Interviewer: What is the target?

Designer: A probable molybdenum cofactor guanylyltransferase from Opitutae. All structures and binding effects here are computed, not measured in a laboratory.

Interviewer: The target sequence is: MPPTLPKGLLLVGGRSKRMGFDKATLEYEGKNQFQRAYELLKPFCQTTYLSVRKGQTLPETGLKAPILEDDYDEIGPLGGMLTAMSADPRSPWLVVACDLPFLTKTSLENLWQKRDADAIATAYKSSYDGLPEPLCAIYEPRALGKIKSLLVEENQRCPRKILMQTKPKLLEPLEPHALDNVNTLEEYKQAAAELSKASNS
The starting antibody Fv is: VH: QVQLVESGGGLVKPGGSLRLSCAASGFTFSDYFMTWIRQAPGQGLEWVSYINNKSTDIYYADSVKGRFTISRDNAKNSLFLQMNSLRVEDTAVYYCARLSLSAAMTVWGQGTTVTVSS VL: DIQMTQSPSSLSASVGDRVTITCRASQSVEERLNWYQQKPGKAPKLLIYAADLLQSGVPSRFSGSGSGTDFTLTISSLQPEDFATYYCQQSLQYASTTFGQGTRLEIK

The two are predicted to dock like this:
Amino acid sequence: MPPTLPKGLLLVGGRSKRMGFDKATLEYEGKNQFQRAYELLKPFCQTTYLSVRKGQTLPETGLKAPILEDDYDEIGPLGGMLTAMSADPRSPWLVVACDLPFLTKTSLENLWQKRDADAIATAYKSSYDGLPEPLCAIYEPRALGKIKSLLVEENQRCPRKILMQTKPKLLEPLEPHALDNVNTLEEYKQAAAELSKASNS
Amino acid sequence: QVQLVESGGGLVKPGGSLRLSCAASGFTFSDYFMTWIRQAPGQGLEWVSYINNKSTDIYYADSVKGRFTISRDNAKNSLFLQMNSLRVEDTAVYYCARLSLSAAMTVWGQGTTVTVSS
Amino acid sequence: DIQMTQSPSSLSASVGDRVTITCRASQSVEERLNWYQQKPGKAPKLLIYAADLLQSGVPSRFSGSGSGTDFTLTISSLQPEDFATYYCQQSLQYASTTFGQGTRLEIK
């Protein structure tokens, strides 16, 4: 078969208990983070979907992204992943968490360029502990059955542990902070300030 | 500057052969997939061939299969199209183009003209 | 084999007009549709990629829309430099891509 680009899945259903609101709605440089992340993924994907939790309302932005509502109860990001991969089990999926405000075009280009279609997934190593970063990764079609098996047989709900058990292709990060996530208000203030400086250069 | 430059076009009789070259500069050639596109006089664009960065995936339009061979030499930043058994309908301007990682043709050469005539 | 059909084949318009060109794919190409502009004697120039993303350096009067099989290129207020031929191209199967037949936009 001719080669094709992955389908994109942007996980926007994450809620910060520490901040008390949806991380996807945080603004950087005047845009909601889910809008920023969608615009980053769209060039590299066949179609990019927003994965939302049941009942989630996103701010109106004019964004014309299709939505996939998570079919699962309380299994975290894995629910959105399984919902998407089950809807199209033949496509590879680029899965990206919304809370990565420093993610760049360069990091996504490298991920695609070094994709290993014979592996379960292609992912970066964390610059902090060397473990797989599961929510900025390309998951191959064969990953679906393996993820379902681990969920049913071992009650494994953690995407990082799934990657650790399944021999993914692991890449060295090009930009050590590109996959830094934002979980607290203090981290948000620091990230917003840092991105404001970068946009001026 | 990012640049692609085609060469090797000319006048040839039906049944003849030509070899087109495309010299790349200003970017890491070995990172990019490459294509040949042609345009007959007064006509639209027609895709001819594709090669990935490692020469492990190669595709041809049905109209040229078995007659044309795409190749690349990454050490010399060069793309090639060997055209055998040429026909009058192969008359066209031939462009090489760089396929972006977003699957768009963002860089094109100026084109080289191939004329197949008795 | 994904066939791309453009409409109209040619179009006459005046400076300041809003112009719409359409492209239909024989099967879904998702959002993988590009638009190119070509002036006589020159290589094509990318305008729009991924159905609606504007290439760097392209004026904002150009816009794209659509997904699946039906796509549109719009020029909101035609300028003198916009008289050219426009091509759509599917990039879902980027190793065996196909172009539409072209739409020639002429000054009225």
Where is the site?

Designer: It spans the target's N-terminal loop, the stretch from helical K42 and P43 through Q46 to T47, and the helix bearing E109. I call the antibody's heavy and light chains HC and LC, numbering each sequentially.

Interviewer: Beginning with that design as the current lead, what does HC F33Y/D57E do?

Designer: It comes out far behind in the prediction, with no reliable pose. Neither original residue steadily touches the target, so contacts don't explain it.

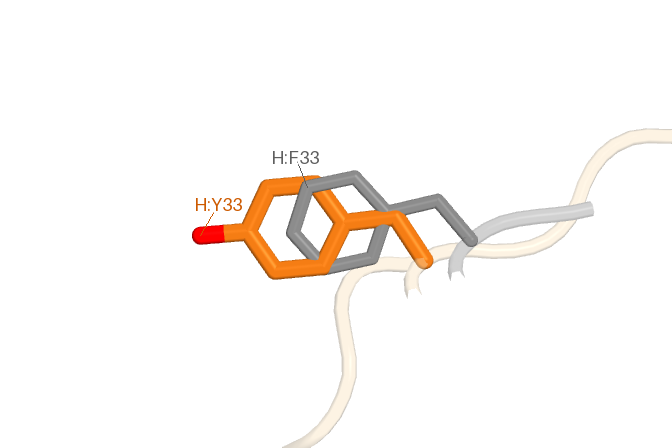
HC F33Y has no target residue nearby; close-ups show old side chains in gray, new ones in orange and target residues in blue. Throughout, dashed lines are the polar contacts of just the one model drawn; only those that persist from model to model count as bonds in the text.

Interviewer: And LC D52Y/Y94Q?

Designer: Predicted binding is much weaker, and the pose is uncertain. LC D52 forms a salt bridge with target K42, while LC Y94 rests against target P3, T4 and L5. Losing either the charge or the ring could matter.

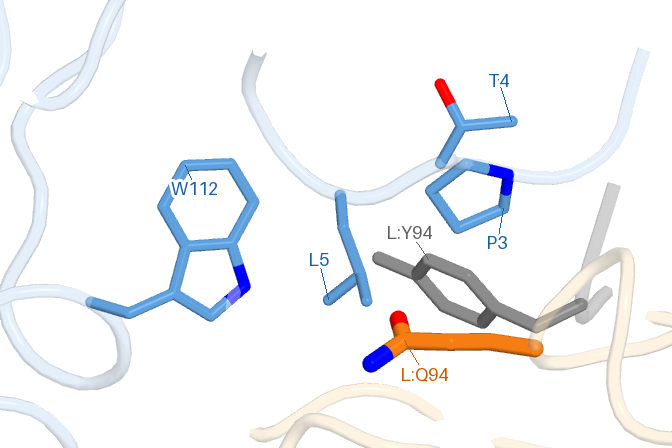
LC Y94Q with target P3, T4, L5 and W112.

Interviewer: What about LC E31R/Y94H?

Designer: It falls far behind in the prediction, without a dependable pose. LC E31 pairs with target K42 and hydrogen-bonds to Q46, backbone to backbone. Arginine might repel that lysine, but the accompanying histidine prevents assigning blame.

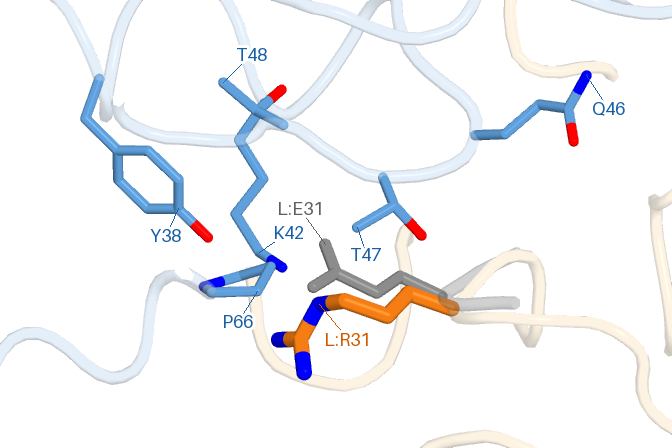
LC E31R, overlaid on the current lead's pose, with target K42, Q46 and T47.

Interviewer: How does LC E30D/D52I fare?

Designer: It is predicted to bind much more weakly, and its placement is unclear. Aspartate may be too short for LC E30's hydrogen bond to target T47, and isoleucine cannot keep the salt bridge to target K42.

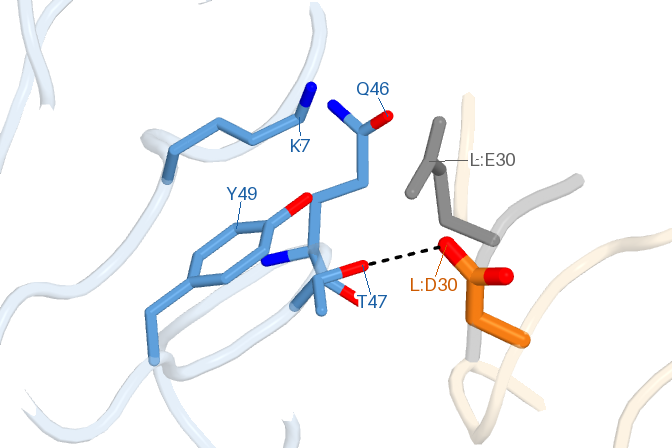
LC E30D with target Q46 and T47.

Interviewer: What happens with HC L101V?

Designer: The prediction puts it far behind, with no trustworthy pose. The leucine, in CDR-H3, lies against target E109. Valine branches closer to the backbone and might constrain the loop, though that is conjecture.

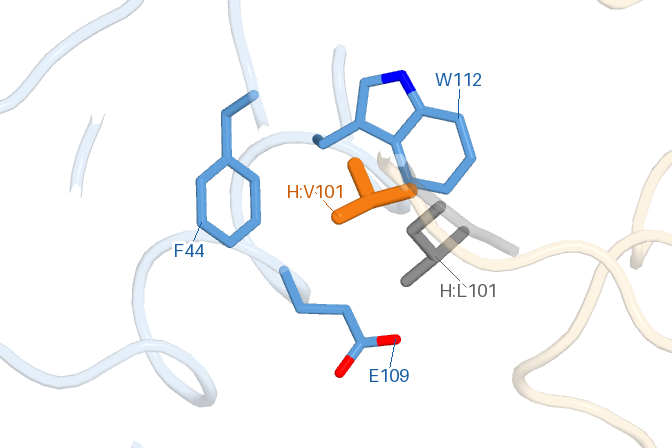
HC L101V with target F44, E109 and W112.

Interviewer: And HC D57S?

Designer: Much weaker predicted binding, with no settled pose. This CDR-H2 aspartate has no steady target contact, so the cause is unclear.

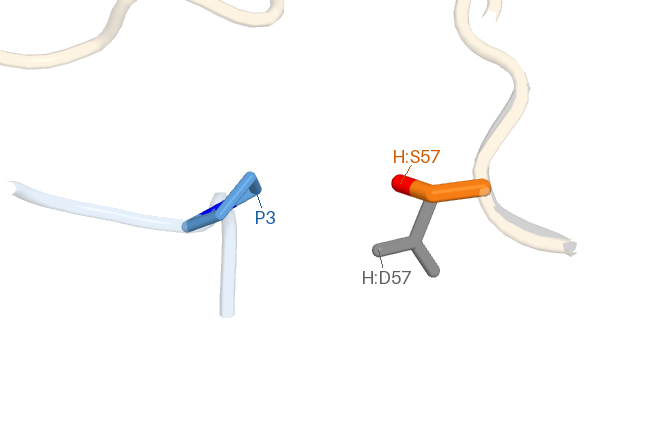
HC D57S, overlaid on the current lead's pose, with target P3.

Interviewer: What does LC A95Y do?

Designer: It comes out ahead in the prediction and becomes the current lead. The alanine in CDR-L3 touches target P3, whereas tyrosine lies against P2, plausibly because aromatic rings pack well on proline. LC Y94 also moves from target P3 to P2, HC D57 reaches P2, and HC L101 meets target W112. HC Y59 loses target P3, and HC S102 loses its hydrogen bond to target P43.

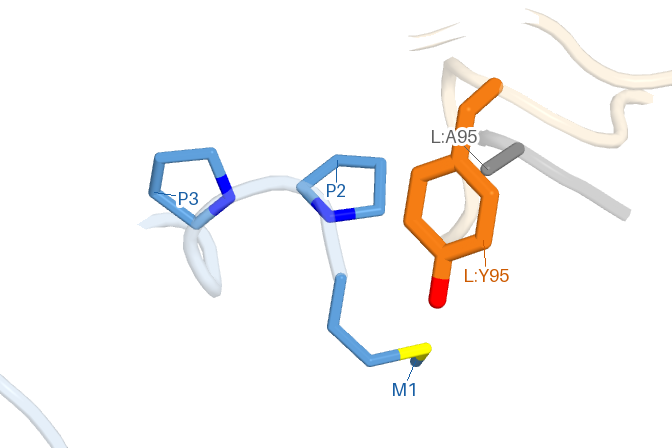
LC A95Y with target M1, P2 and P3.

Interviewer: What about LC D52Y alone?

Designer: It is predicted to bind far more weakly than the current lead, with no convincing pose. Tyrosine cannot form the salt bridge to target K42. Together with the earlier variants replacing this aspartate, that suggests the charge matters.

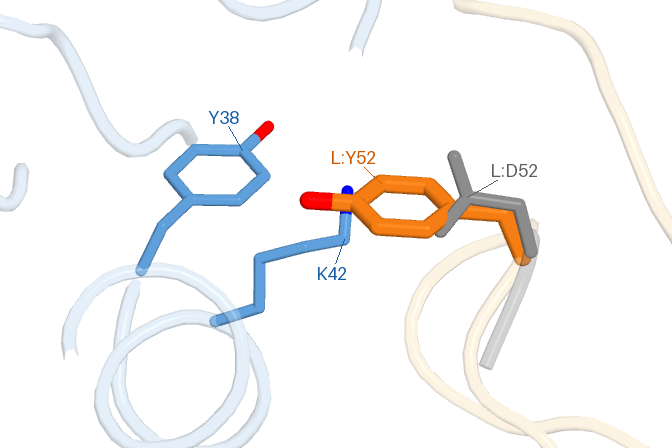
LC D52Y, overlaid on the current lead's pose, with target Y38 and K42.

Interviewer: And HC S102R?

Designer: It lands far behind in the prediction, its pose unresolved. The small serine sits against target P43, where arginine may simply lack room.

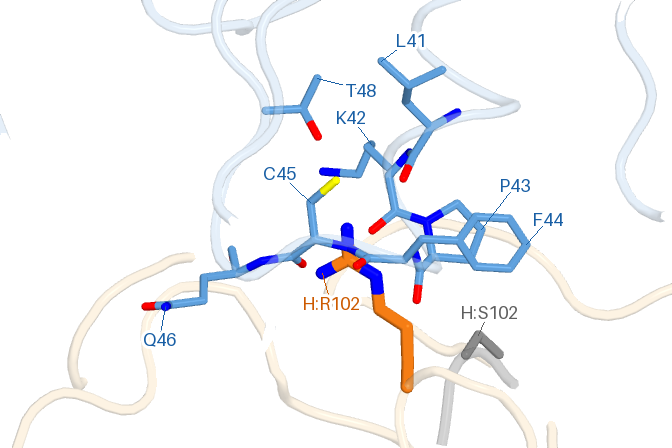
HC S102R, overlaid on the current lead's pose, with target K42, P43 and F44.

Interviewer: How does HC D57F compare?

Designer: It comes out about level in the prediction, so the current lead stays. Phenylalanine keeps the contact with target P2 and adds M1, without evident benefit. The acid seems dispensable in this background, leaving the earlier serine result unexplained.

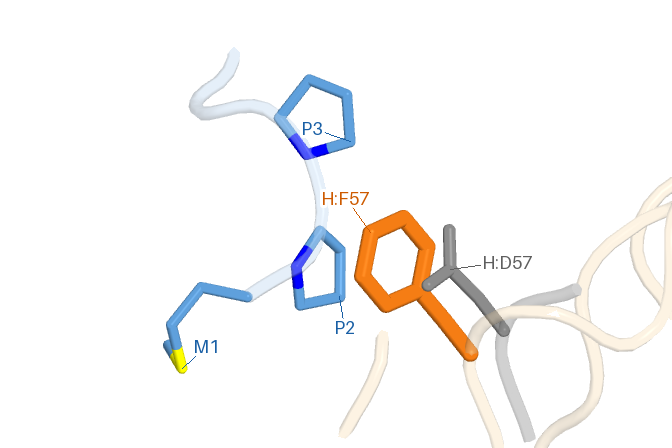
HC D57F with target M1, P2 and P3.

Interviewer: What about HC Y32D with LC L92F?

Designer: Predicted binding is far weaker, and no pose is reliable. HC Y32 has no steady target contact, while LC L92 leans on target Q46. Phenylalanine might crowd that spot, but the mutations' effects can't be separated.

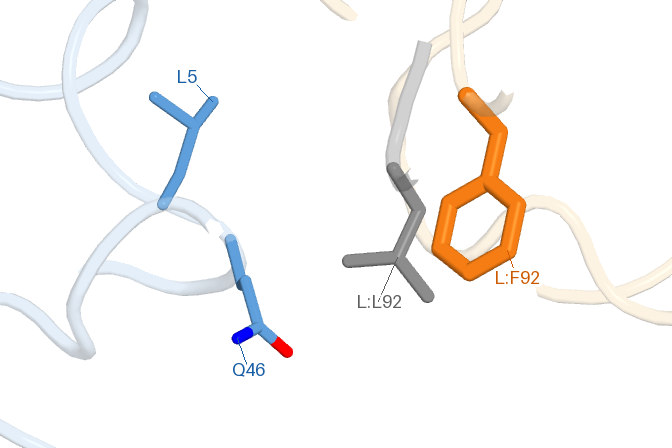
LC L92F with target L5 and Q46.

Interviewer: And LC R32S/L92I?

Designer: It comes out behind in the prediction. LC R32 hydrogen-bonds to the backbone of target K42, P43 and C45, whereas serine only grazes L5 and Q46. Isoleucine keeps the Q46 contact, so the arginine is the likelier loss. Elsewhere, the HC gains contacts with target Q113 and K114 but loses some with P2, E109 and W112.

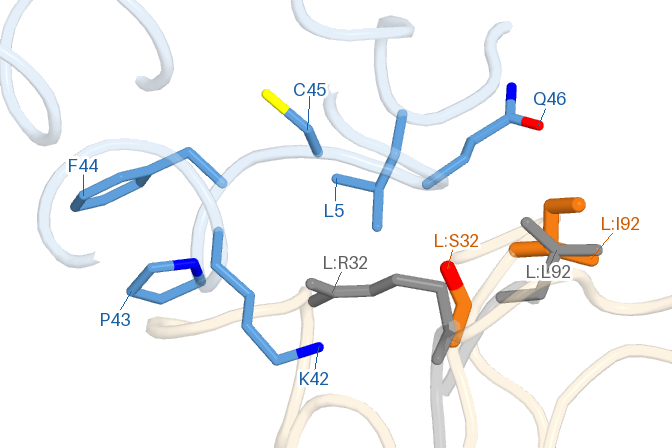
LC R32S/L92I with target L5, K42, P43, C45 and Q46.

Interviewer: What does HC L101G do?

Designer: It is predicted to bind more tightly and becomes the current lead. Leucine's packing against target E109, W112 and Q113 gives way to a hydrogen bond from the glycine backbone to E109. LC E31 also gains packing against target K42. Since valine fared badly, mere shortening is no explanation; glycine's flexibility may let the backbone approach the helix.

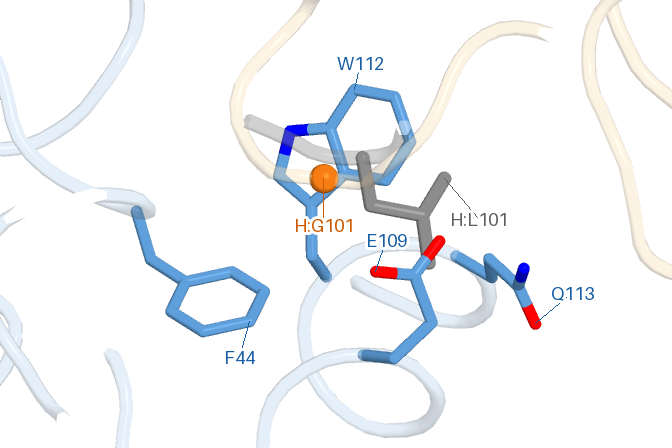
HC L101G with target F44, E109, W112 and Q113.

Interviewer: And HC N53S/M105D?

Designer: It moves ahead in the prediction, and both mutations are kept. HC M105 has no steady target contact, but aspartate forms a salt bridge with target K105, despite sitting near the like-charged E109. Serine gives up HC N53's hydrogen bond to the backbone of target Q113, while HC Y32, F33 and L99 gain contacts with that glutamine. LC R32 loses its bond to target C45. The salt bridge plausibly helps, though neither mutation appears alone.

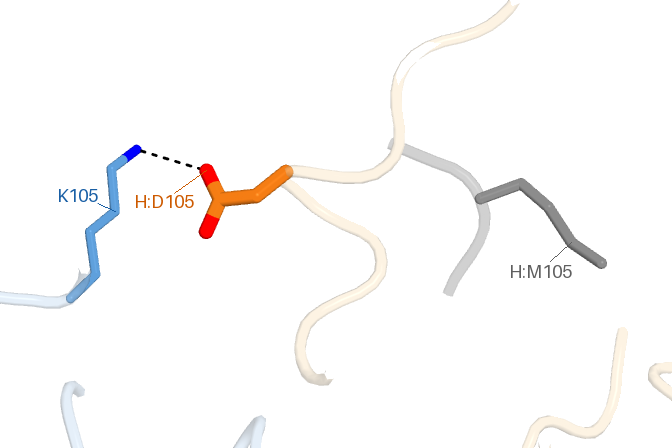
HC M105D with target K105, the old binder overlaid on the new pose.

Interviewer: Which design is best overall?

Designer: The one combining LC A95Y with HC N53S/L101G/M105D. It is predicted to bind far more tightly than the start, with a confidently modelled interface.

Its sequence is: VH: QVQLVESGGGLVKPGGSLRLSCAASGFTFSDYFMTWIRQAPGQGLEWVSYINSKSTDIYYADSVKGRFTISRDNAKNSLFLQMNSLRVEDTAVYYCARLSGSAADTVWGQGTTVTVSS VL: DIQMTQSPSSLSASVGDRVTITCRASQSVEERLNWYQQKPGKAPKLLIYAADLLQSGVPSRFSGSGSGTDFTLTISSLQPEDFATYYCQQSLQYYSTTFGQGTRLEIK

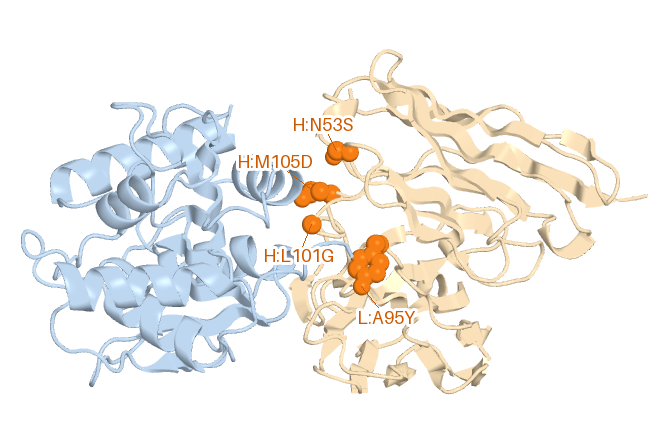
The whole final complex, with the target pale blue, the binder pale orange and the mutated side chains as orange spheres.

Interviewer: So what does this target want from a binder?

Designer: Around target K42, the predictions favor acids at LC D52 and, less certainly, LC E31. They also appear to favor the reach of LC R32 to the backbone of target P43, and of LC E30 to target T47. The target's N-terminal prolines suit aromatic rings, with the clearest evidence at LC Y95 and support from LC Y94.

Along the other helix, the predictions favor HC G101 with its backbone bonded to target E109, and probably HC D105 facing target K105. In the final model, HC F33 and L99 also bond to target Q113 through backbone, and HC D31 pairs with target K114.

They argue against removing the acids around target K42, valine at HC 101, and a bulky, charged replacement for HC S102. A position without target contacts should not be assumed free to change.